# Mutating a minibinder against 30S ribosomal protein S6

The target is 30S ribosomal protein S6 from Pelagomonadales.

Target sequence: MTTKKNSYTCVLIFKEMANNTNFQLMTFSYAQFLKKLGASDISAITKNEYQLAYPLQKSTDVKFIEFSFDVSPQALKTFTQRLRLDELLLRFFLTKKA

Starting binder sequence: MSELLREYKELVKKMKKKAEENPDNDFLQNMYRLAEKILREVEEKGDVSKQESQMRIMIDLMKDYLKDDGDIKFRQEN

Here is the predicted structure of the unmutated complex.
């Protein structure tokens, strides 16, 4: 029988120093990493930089990606461990979907 | 380098065919566009050291995608 999967949303926020080409390569790399971990229904939503309510980040070169995917809880831990090691990532927000 | 570029071009051709067959797959379209952008920069600049790392990463990405073309979707909301 197959491993049970939960649905998650993960928002990644990157430092302003990210090169646009390298940012896109990183996006694809995380998506493929999720697939290698057995994730399914993987989608990515990229958004242009936006202005925050106060100047936490400059608007230039600030990018974020929202990933949606179904993955086992064990594989999710592997994914988040990789995220914690990424020096270009300012923060991430992980939410379990219903 | 010439072997790296040859392999890269072959994979881009395969990705182009995939992209043409799946016009509604934004992830694939964007991956193909990025792969081609890197190729054009290599042909224009000749600065191999900067592009070599990007080319190797993209080669791995294209190989993985072509091997297992599963359910990765790129939504263009917002």
């Amino acid at each position: 029988m197959t491993t049970k999967k939960n649905s998650y949303t993960c928002v990644l926020i990157f430092k302003e120093m990210a090169n646009n080409t390298n940012f896109q390569l990183m996006t694809f790399s995380y998506a493929q990493f999720l697939k290698k971990l057995g994730a399914s229904d993987i989608s990515a939503i990229t958004k242009n930089e936006y202005q925050l309510a106060y100047p936490l980040q400059k608007s230039t070169d600030v990018k974020f990606i929202e990933f949606s995917f179904d993955v086992s809880p064990q594989a999710l831990k592997t994914f988040t461990q990789r995220l914690r090691l990424d020096e270009l990532l300012l923060r991430f927000f992980l939410t379990k979907k219903a | 380098m010439s072997e790296l570029l040859r392999e890269y071009k072959e994979l881009v051709k395969k990705m182009k065919k995939k992209a043409e067959e799946n016009p509604d797959n934004d992830f694939l379209q964007n991956m193909y566009r990025l792969a081609e952008k890197i190729l054009r920069e290599v042909e224009e600049k000749g600065d191999v050291s900067k592009q070599e790392s990007q080319m190797r990463i993209m080669i791995d990405l294209m190989k993985d995608y072509l091997k297992d073309d599963g359910d990765i979707k790129f939504r263009q909301e917002n």

All structures and binding outcomes here are computed predictions, not measurements.

## K18A and R75E

K18A with R75E yields a binder predicted to grip the target far less firmly than the starting design. The binder's Lys18 has no lasting target contact, while its Arg75 hydrogen-bonds to target Ala44, backbone to backbone. Glutamate could make that bond too, so the old contacts do not explain the loss, and the variant cannot be placed reliably on the target.

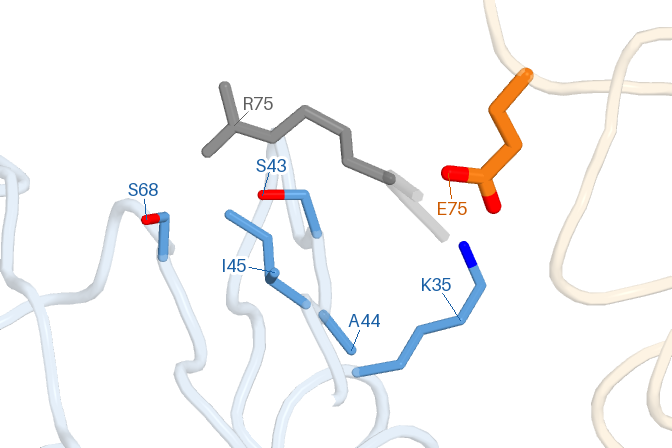
R75E overlaid on the earlier pose, with the old side chain gray, the new one orange and target residues, including Ser43, Ala44 and Ile45, blue. Dashes in these pictures mark polar contacts in a single prediction; only those that persist from model to model count as bonds in the text.

## I38L and I72Q

The predicted binding verdict on I38L with I72Q: worsened. Binder Ile72 lies against target Ala31, Lys35 and Ile42, whereas glutamine only grazes Lys35, perhaps being too polar for this patch. The binder also shifts, loosening the contact of position 38 with target Thr21 and losing a hydrogen bond to that threonine.

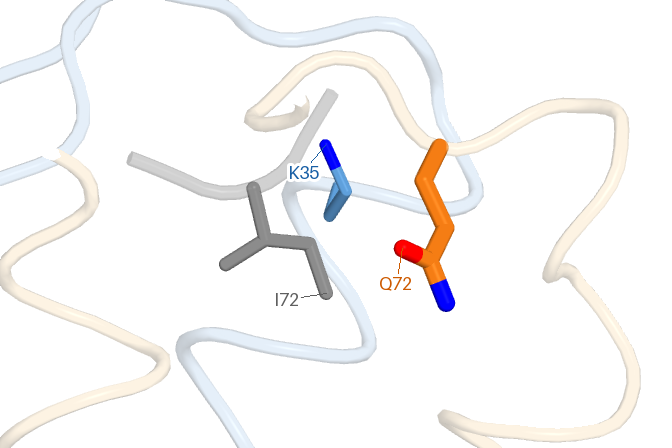
I72Q beside target Lys35, with the old binder overlaid on the new pose.

## L61F and N78S

The L61F, N78S variant is predicted to bind far less tightly than the starting design. Leu61, in the binder's third helix, nestles against target Phe28, Ser29 and Gln32, while binder Asn78 has no steady partner. A rigid ring may be too bulky at position 61, but no dependable model of the complex emerges to show it.

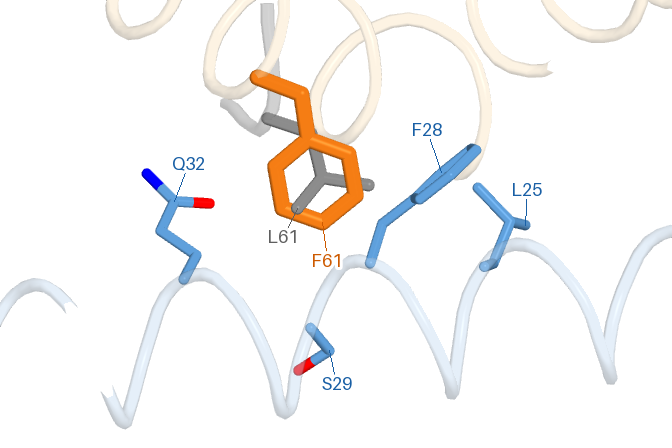
L61F with target Leu25, Phe28, Ser29 and Gln32.

## L61M and E77D

Here is what L61M and E77D do to this binder: they sharply lower its predicted affinity. Methionine keeps binder position 61 hydrophobic but gives up leucine's branched shape, and aspartate shortens a residue that only skims target Ile45 and Thr46. The variant's placement is uncertain, and either mutation could be responsible.

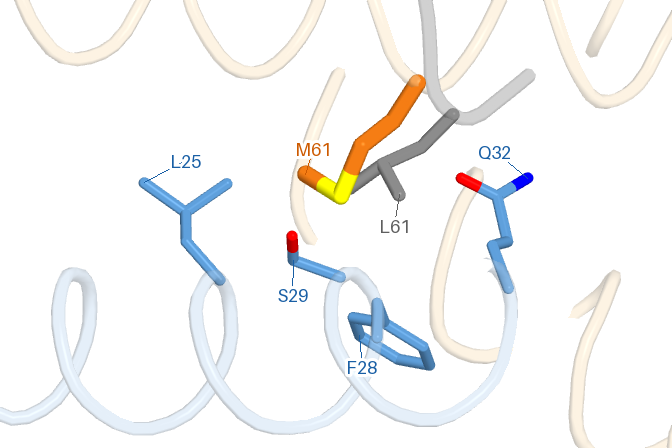
L61M with target Leu25, Phe28, Ser29 and Gln32.

## Q54S, L61T, I72M and R75M

In the modelled complex, the Q54S, L61T, I72M, R75M variant binds far less favorably than the starting design. All four positions contact the target beforehand, with binder Gln54 hydrogen-bonding to target Asn22. Shorter side chains at 54 and 61 might leave gaps against the target helix, though there is no trustworthy pose to check.

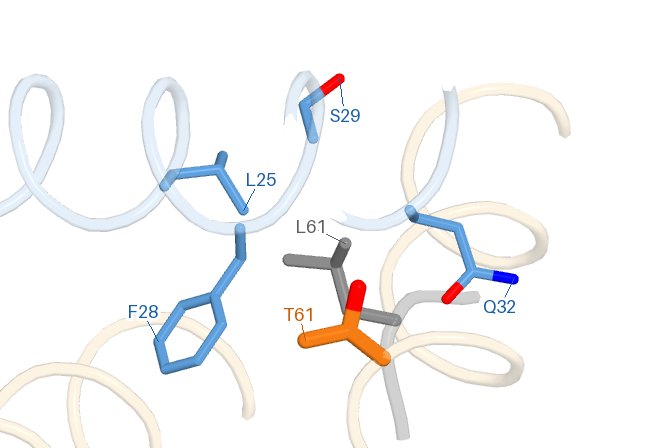
L61T with target Leu25, Phe28, Ser29 and Gln32.

## N30S, Y65D, D71N and E77K

Carrying N30S, Y65D, D71N and E77K, the computed complex appears less stable than the starting one. Binder Asp65 gains a hydrogen bond to target Gln32, and binder Lys77 pairs its backbone with target Thr46. However, the binder's Phe27 and Met58 lose contact with target Ala31 and Leu25, respectively. The new polar bonds may not repay the lost hydrophobic burial.

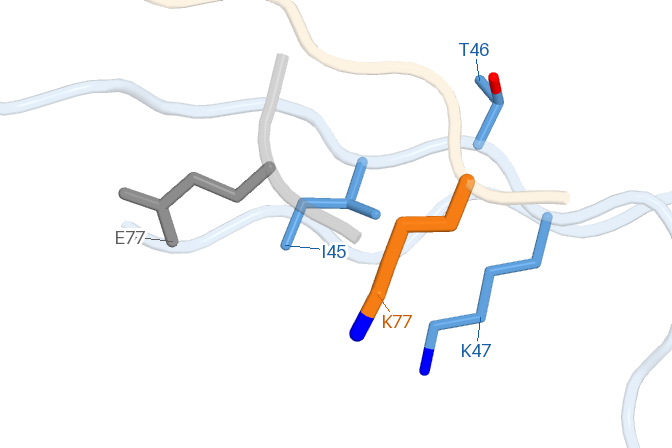
E77K near target Ile45, Thr46 and Lys47, with the old binder overlaid on the new pose.

## L34E, L61F, D68E and I72M

Combining L34E, L61F, D68E and I72M yields a binder expected to grip less firmly than the starting design. Binder Leu34 spans target Thr21, Gln24, Leu25 and Phe28, whereas glutamate only hydrogen-bonds to Thr21. The pose shifts, with binder Phe61 moving toward target Gln24 and Leu25, and binder Phe27 and Met31 leaving target Phe28. A charge probably suits this largely nonpolar surface poorly.

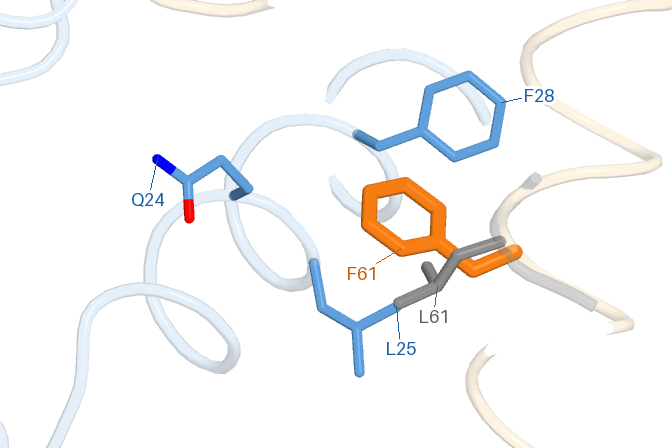
L61F near target Gln24, Leu25 and Phe28, with the old binder overlaid on the new pose.

## Y65I and D68Y

For Y65I with D68Y, the computed binding verdict is much worse. Binder Tyr65 only brushes target Gln32, but binder Asp68 forms a salt bridge with target Lys35, which a neutral tyrosine cannot make. That loss is a plausible cause, although the new complex is too uncertain to read.

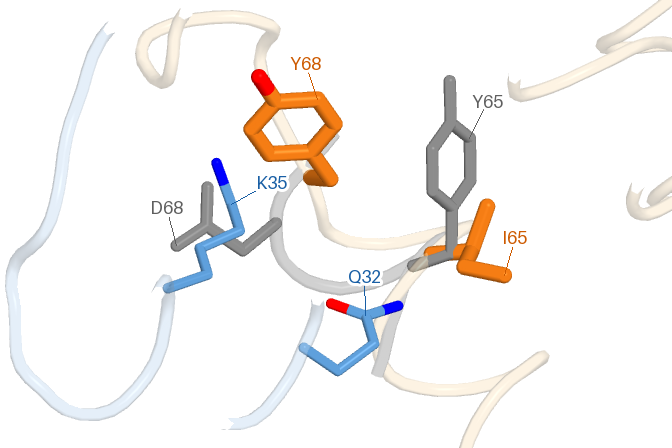
D68Y and Y65I overlaid on the earlier pose, near target Gln32 and Lys35.

## L34F and K37L

The L34F, K37L variant is modelled as binding far less tightly than the starting design. In the binder's second helix, phenylalanine enlarges the well-surrounded Leu34, and leucine removes the amine of Lys37, a hydrogen-bond partner of target Thr21. Crowding or lost bonding could matter, but no convincing arrangement emerges.

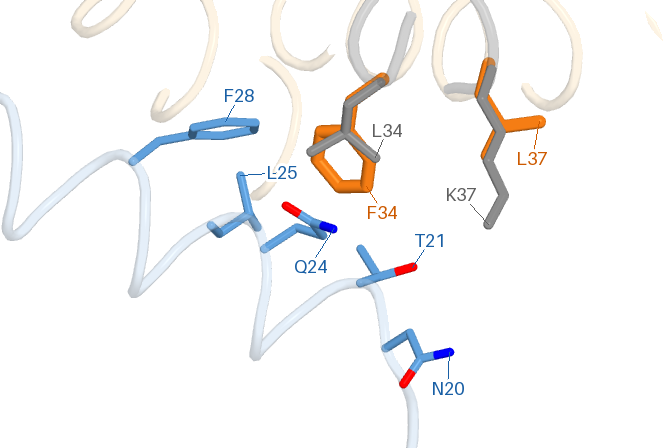
L34F and K37L near target Thr21, Gln24, Leu25 and Phe28.

## D69Q and G70M

Together, D69Q and G70M raise the binder's predicted affinity. In the binder's loop, Gly70 hardly reaches target Lys35, whereas Met70 rests against both Gln32 and Lys35, plausibly covering their nonpolar stems. Binder Gln69 makes no lasting contact. Farther along, binder Arg75 and Glu77 gain backbone hydrogen bonds with target Thr46, extending the strand pairing. Both mutations carry forward into the best design so far.

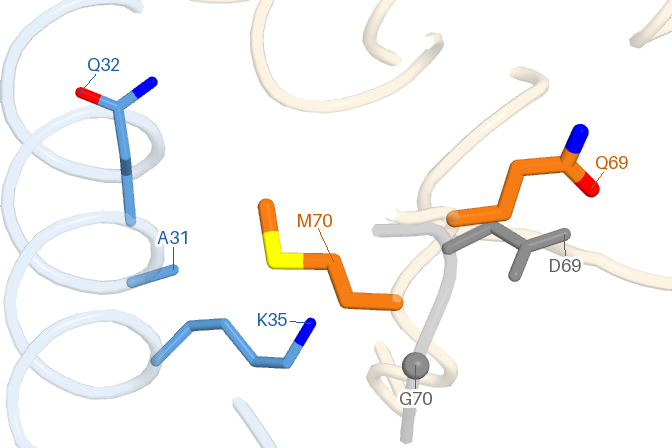
G70M and D69Q near target Ala31, Gln32 and Lys35.

## K50A and D64E

Modelled with the target, the K50A, D64E variant binds far less favorably than the best design so far. Binder Lys50 has no steady target partner, and binder Asp64 leans on target Gln32. These modest contacts do not account for so large a drop, and the variant's position on the target is unresolved.

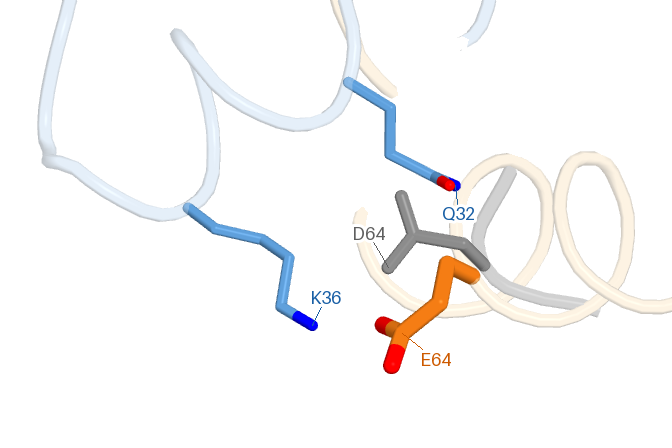
D64E with target Gln32 and Lys36.

## M58L and F74Y

With M58L and F74Y, the predicted complex appears more stable than that of the best design so far. Binder Leu58 keeps methionine's contact with target Leu25. On the binder's strand, Phe74 lies against target Ala44, while Tyr74 meets Thr27 and Phe28 on the target helix. Either conservative change may refine the fit, and both are kept.

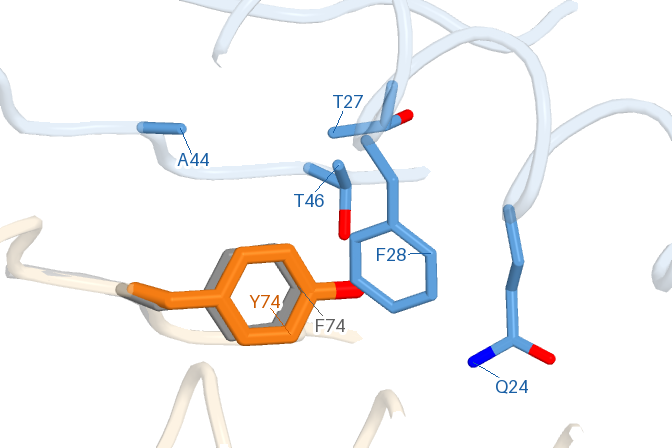
F74Y among target Gln24, Thr27, Phe28, Ala44 and Thr46.

## I38L, Q54R, M70N and Y74F

The set I38L, Q54R, M70N and Y74F yields a binder predicted to grip far less firmly than the best design so far. Binder Arg54 retains the hydrogen bond to target Asn22, but binder Leu38 lets go of target Thr21. Asparagine at binder position 70 keeps only a faint contact with target Lys35, suggesting that a short polar residue cannot stand in for methionine.

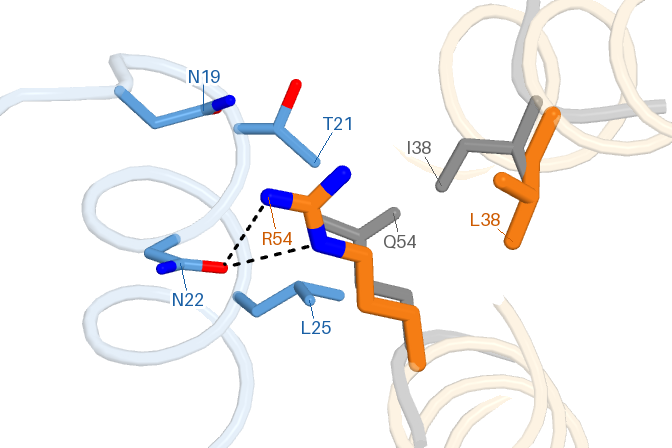
Q54R and I38L near target Asn19, Thr21, Asn22 and Leu25.

## M55I and Y74F

The predicted binding verdict on M55I with Y74F: worsened. Binder position 55 has no steady target contact in either form. Binder Phe74 keeps target Thr27 and Phe28 and adds Ala31 and Ala44, so lost contacts are not the explanation. The tyrosine hydroxyl may matter, or the beta-branched isoleucine may disturb the binder's own helix.

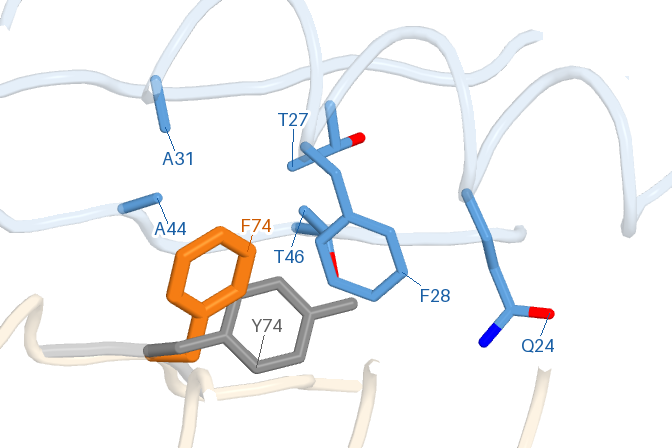
Y74F near target Thr27, Phe28, Ala31 and Ala44.

## D60Y and R75M

The D60Y, R75M variant is expected to bind far less tightly than the best design so far. Binder Tyr60 gains a hydrogen bond to target Lys36, and binder Met75 preserves the strand pairing while touching target Ile45. Binder Ile38 loses target Thr21, but the contacts leave the size of the drop unexplained.

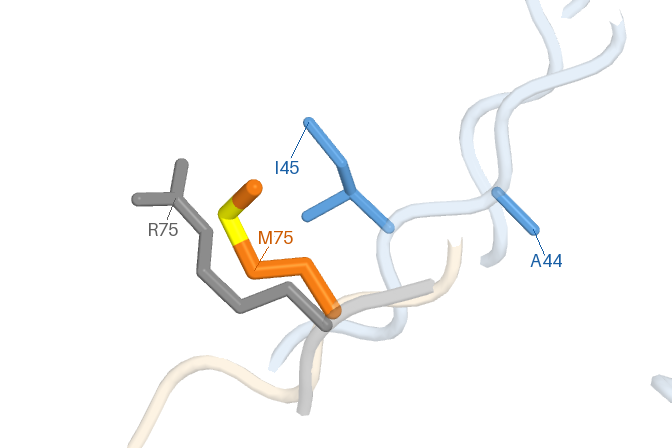
R75M beside target Ala44 and Ile45.

## N30S, K37R, D64E and Q69P

Here is what N30S, K37R, D64E and Q69P do: they raise predicted affinity. Binder Arg37 hydrogen-bonds to target Thr21, which the lysine by now only grazes. Binder Glu64, longer than aspartate, reaches target Lys36 for a salt bridge, and binder Ser30 stays against target Phe28. Binder Pro69 gains a backbone hydrogen bond to target Lys35 and may stiffen the loop.

Some packing is lost, including that of binder Leu34 against target Phe28, but all four mutations carry forward. N30S and D64E also appear in earlier, poorer variants, a reminder that a group's outcome cannot be assigned to each member.

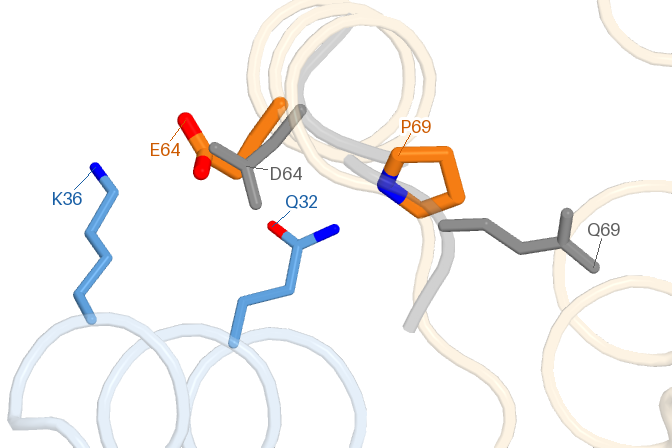
D64E and Q69P near target Gln32 and Lys36.

## Q54N and R75E

In the computed complex, the Q54N, R75E variant binds about as favorably as the best design so far. The shorter binder Asn54 keeps target Leu25 but loses Thr21 and the hydrogen bond to Asn22. Binder Glu75 maintains backbone pairing with target Ala44 and Thr46 and adds contact with Ile45. Gains and losses may cancel, and neither mutation is kept.

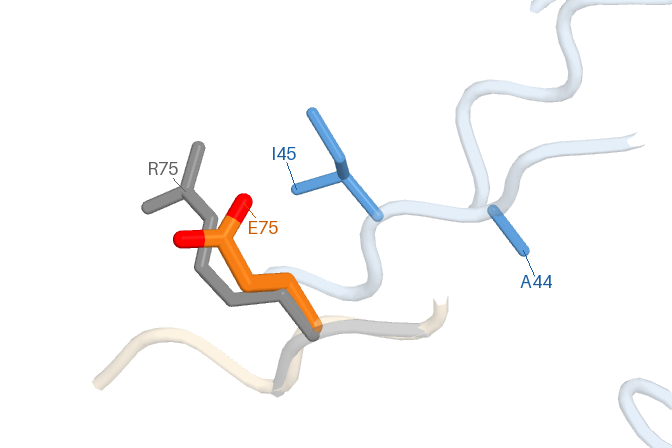
R75E beside target Ala44 and Ile45.

## L34E and L61K

Carrying L34E and L61K, the modelled complex appears far less stable than that of the best design so far. Binder Glu34 hydrogen-bonds to target Thr21 but gives up Gln24 and Leu25. Binder Lys61 hydrogen-bonds to target Ser29 but leaves Phe28. Trading both leucines for charged residues probably weakens the hydrophobic center of the interface.

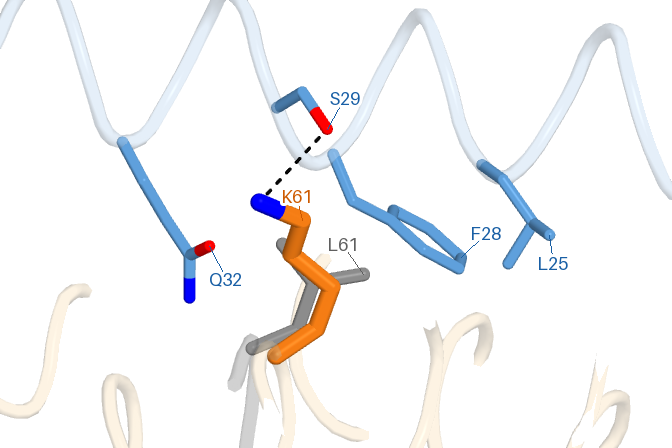
L61K with target Leu25, Phe28, Ser29 and Gln32.

## L58M, L61D, E64D and Y74F

Introducing L58M, L61D, E64D and Y74F yields a binder predicted to grip less firmly than the best design so far. Binder Asp61 adds a hydrogen bond to target Ser29 but puts a charge against Phe28, where shedding water is likely costly. Binder Phe74 loses tyrosine's contact with target Phe28. Binder Met58 picks up that ring and binder Asp64 retains the salt bridge to target Lys36, apparently without making up the difference.

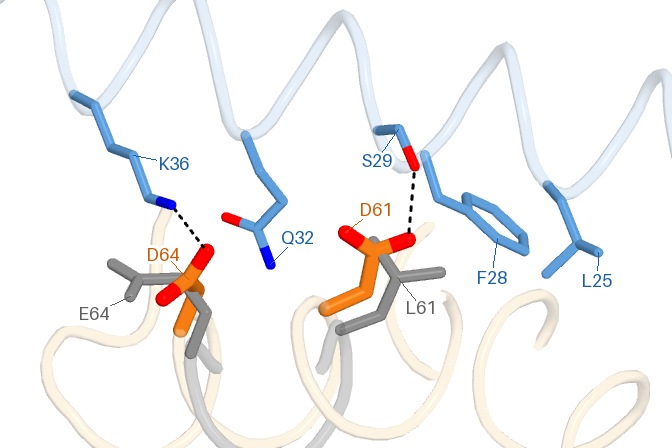
L61D and E64D near target Phe28, Ser29, Gln32 and Lys36.

## The final design

The best design overall is the one produced by N30S, K37R, D64E and Q69P. Relative to the start it carries N30S, K37R, M58L, D64E, D69P, G70M and F74Y. It is predicted to bind far better, with a confidently modelled interface.

Final binder sequence: MSELLREYKELVKKMKKKAEENPDNDFLQSMYRLAERILREVEEKGDVSKQESQMRILIDLMKEYLKDPMDIKYRQEN

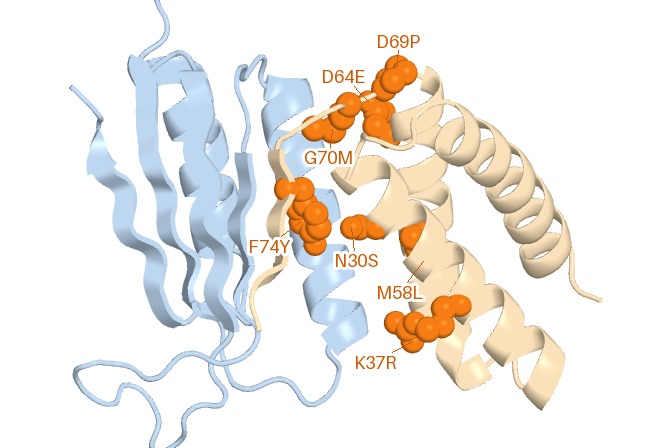
The whole final complex, with the target pale blue, the binder pale orange and side chains that differ from the start as orange spheres.

## What this target wants from a binder

The predictions favor a hydrophobic face over target Leu25 and Phe28, supplied by binder Phe27, Met31, Leu34, Ile57, Leu58, Leu61 and Tyr74. Leucine looks safest at 34 and 61, and tyrosine at 74. Every variant that replaces one of them fares worse, though always alongside other mutations.

Around that center, the favored design offers polar partners: binder Arg37 and Gln54 hydrogen-bond to target Thr21 and Asn22, while the acidic binder Glu64 and Asp68 pair with target Lys36 and Lys35, respectively. In the binder's loop, the predictions favor Pro69 followed by sizeable nonpolar residues at 70 and 72, which between them cover target Ala31, Gln32, Lys35 and Ile42. Binder positions 73, 75 and 77 then pair with the target strand at Ala44 and Thr46. These bonds use the backbone, yet most variants that alter the side chains at 75 or 77 fare poorly.

The predictions argue against charges or aromatic rings at binder positions 34 and 61, polar residues at 70 and 72, and removal of the acid at 68. They also suggest that an added hydrogen bond is no sure gain, especially when it comes with a charge in the hydrophobic center.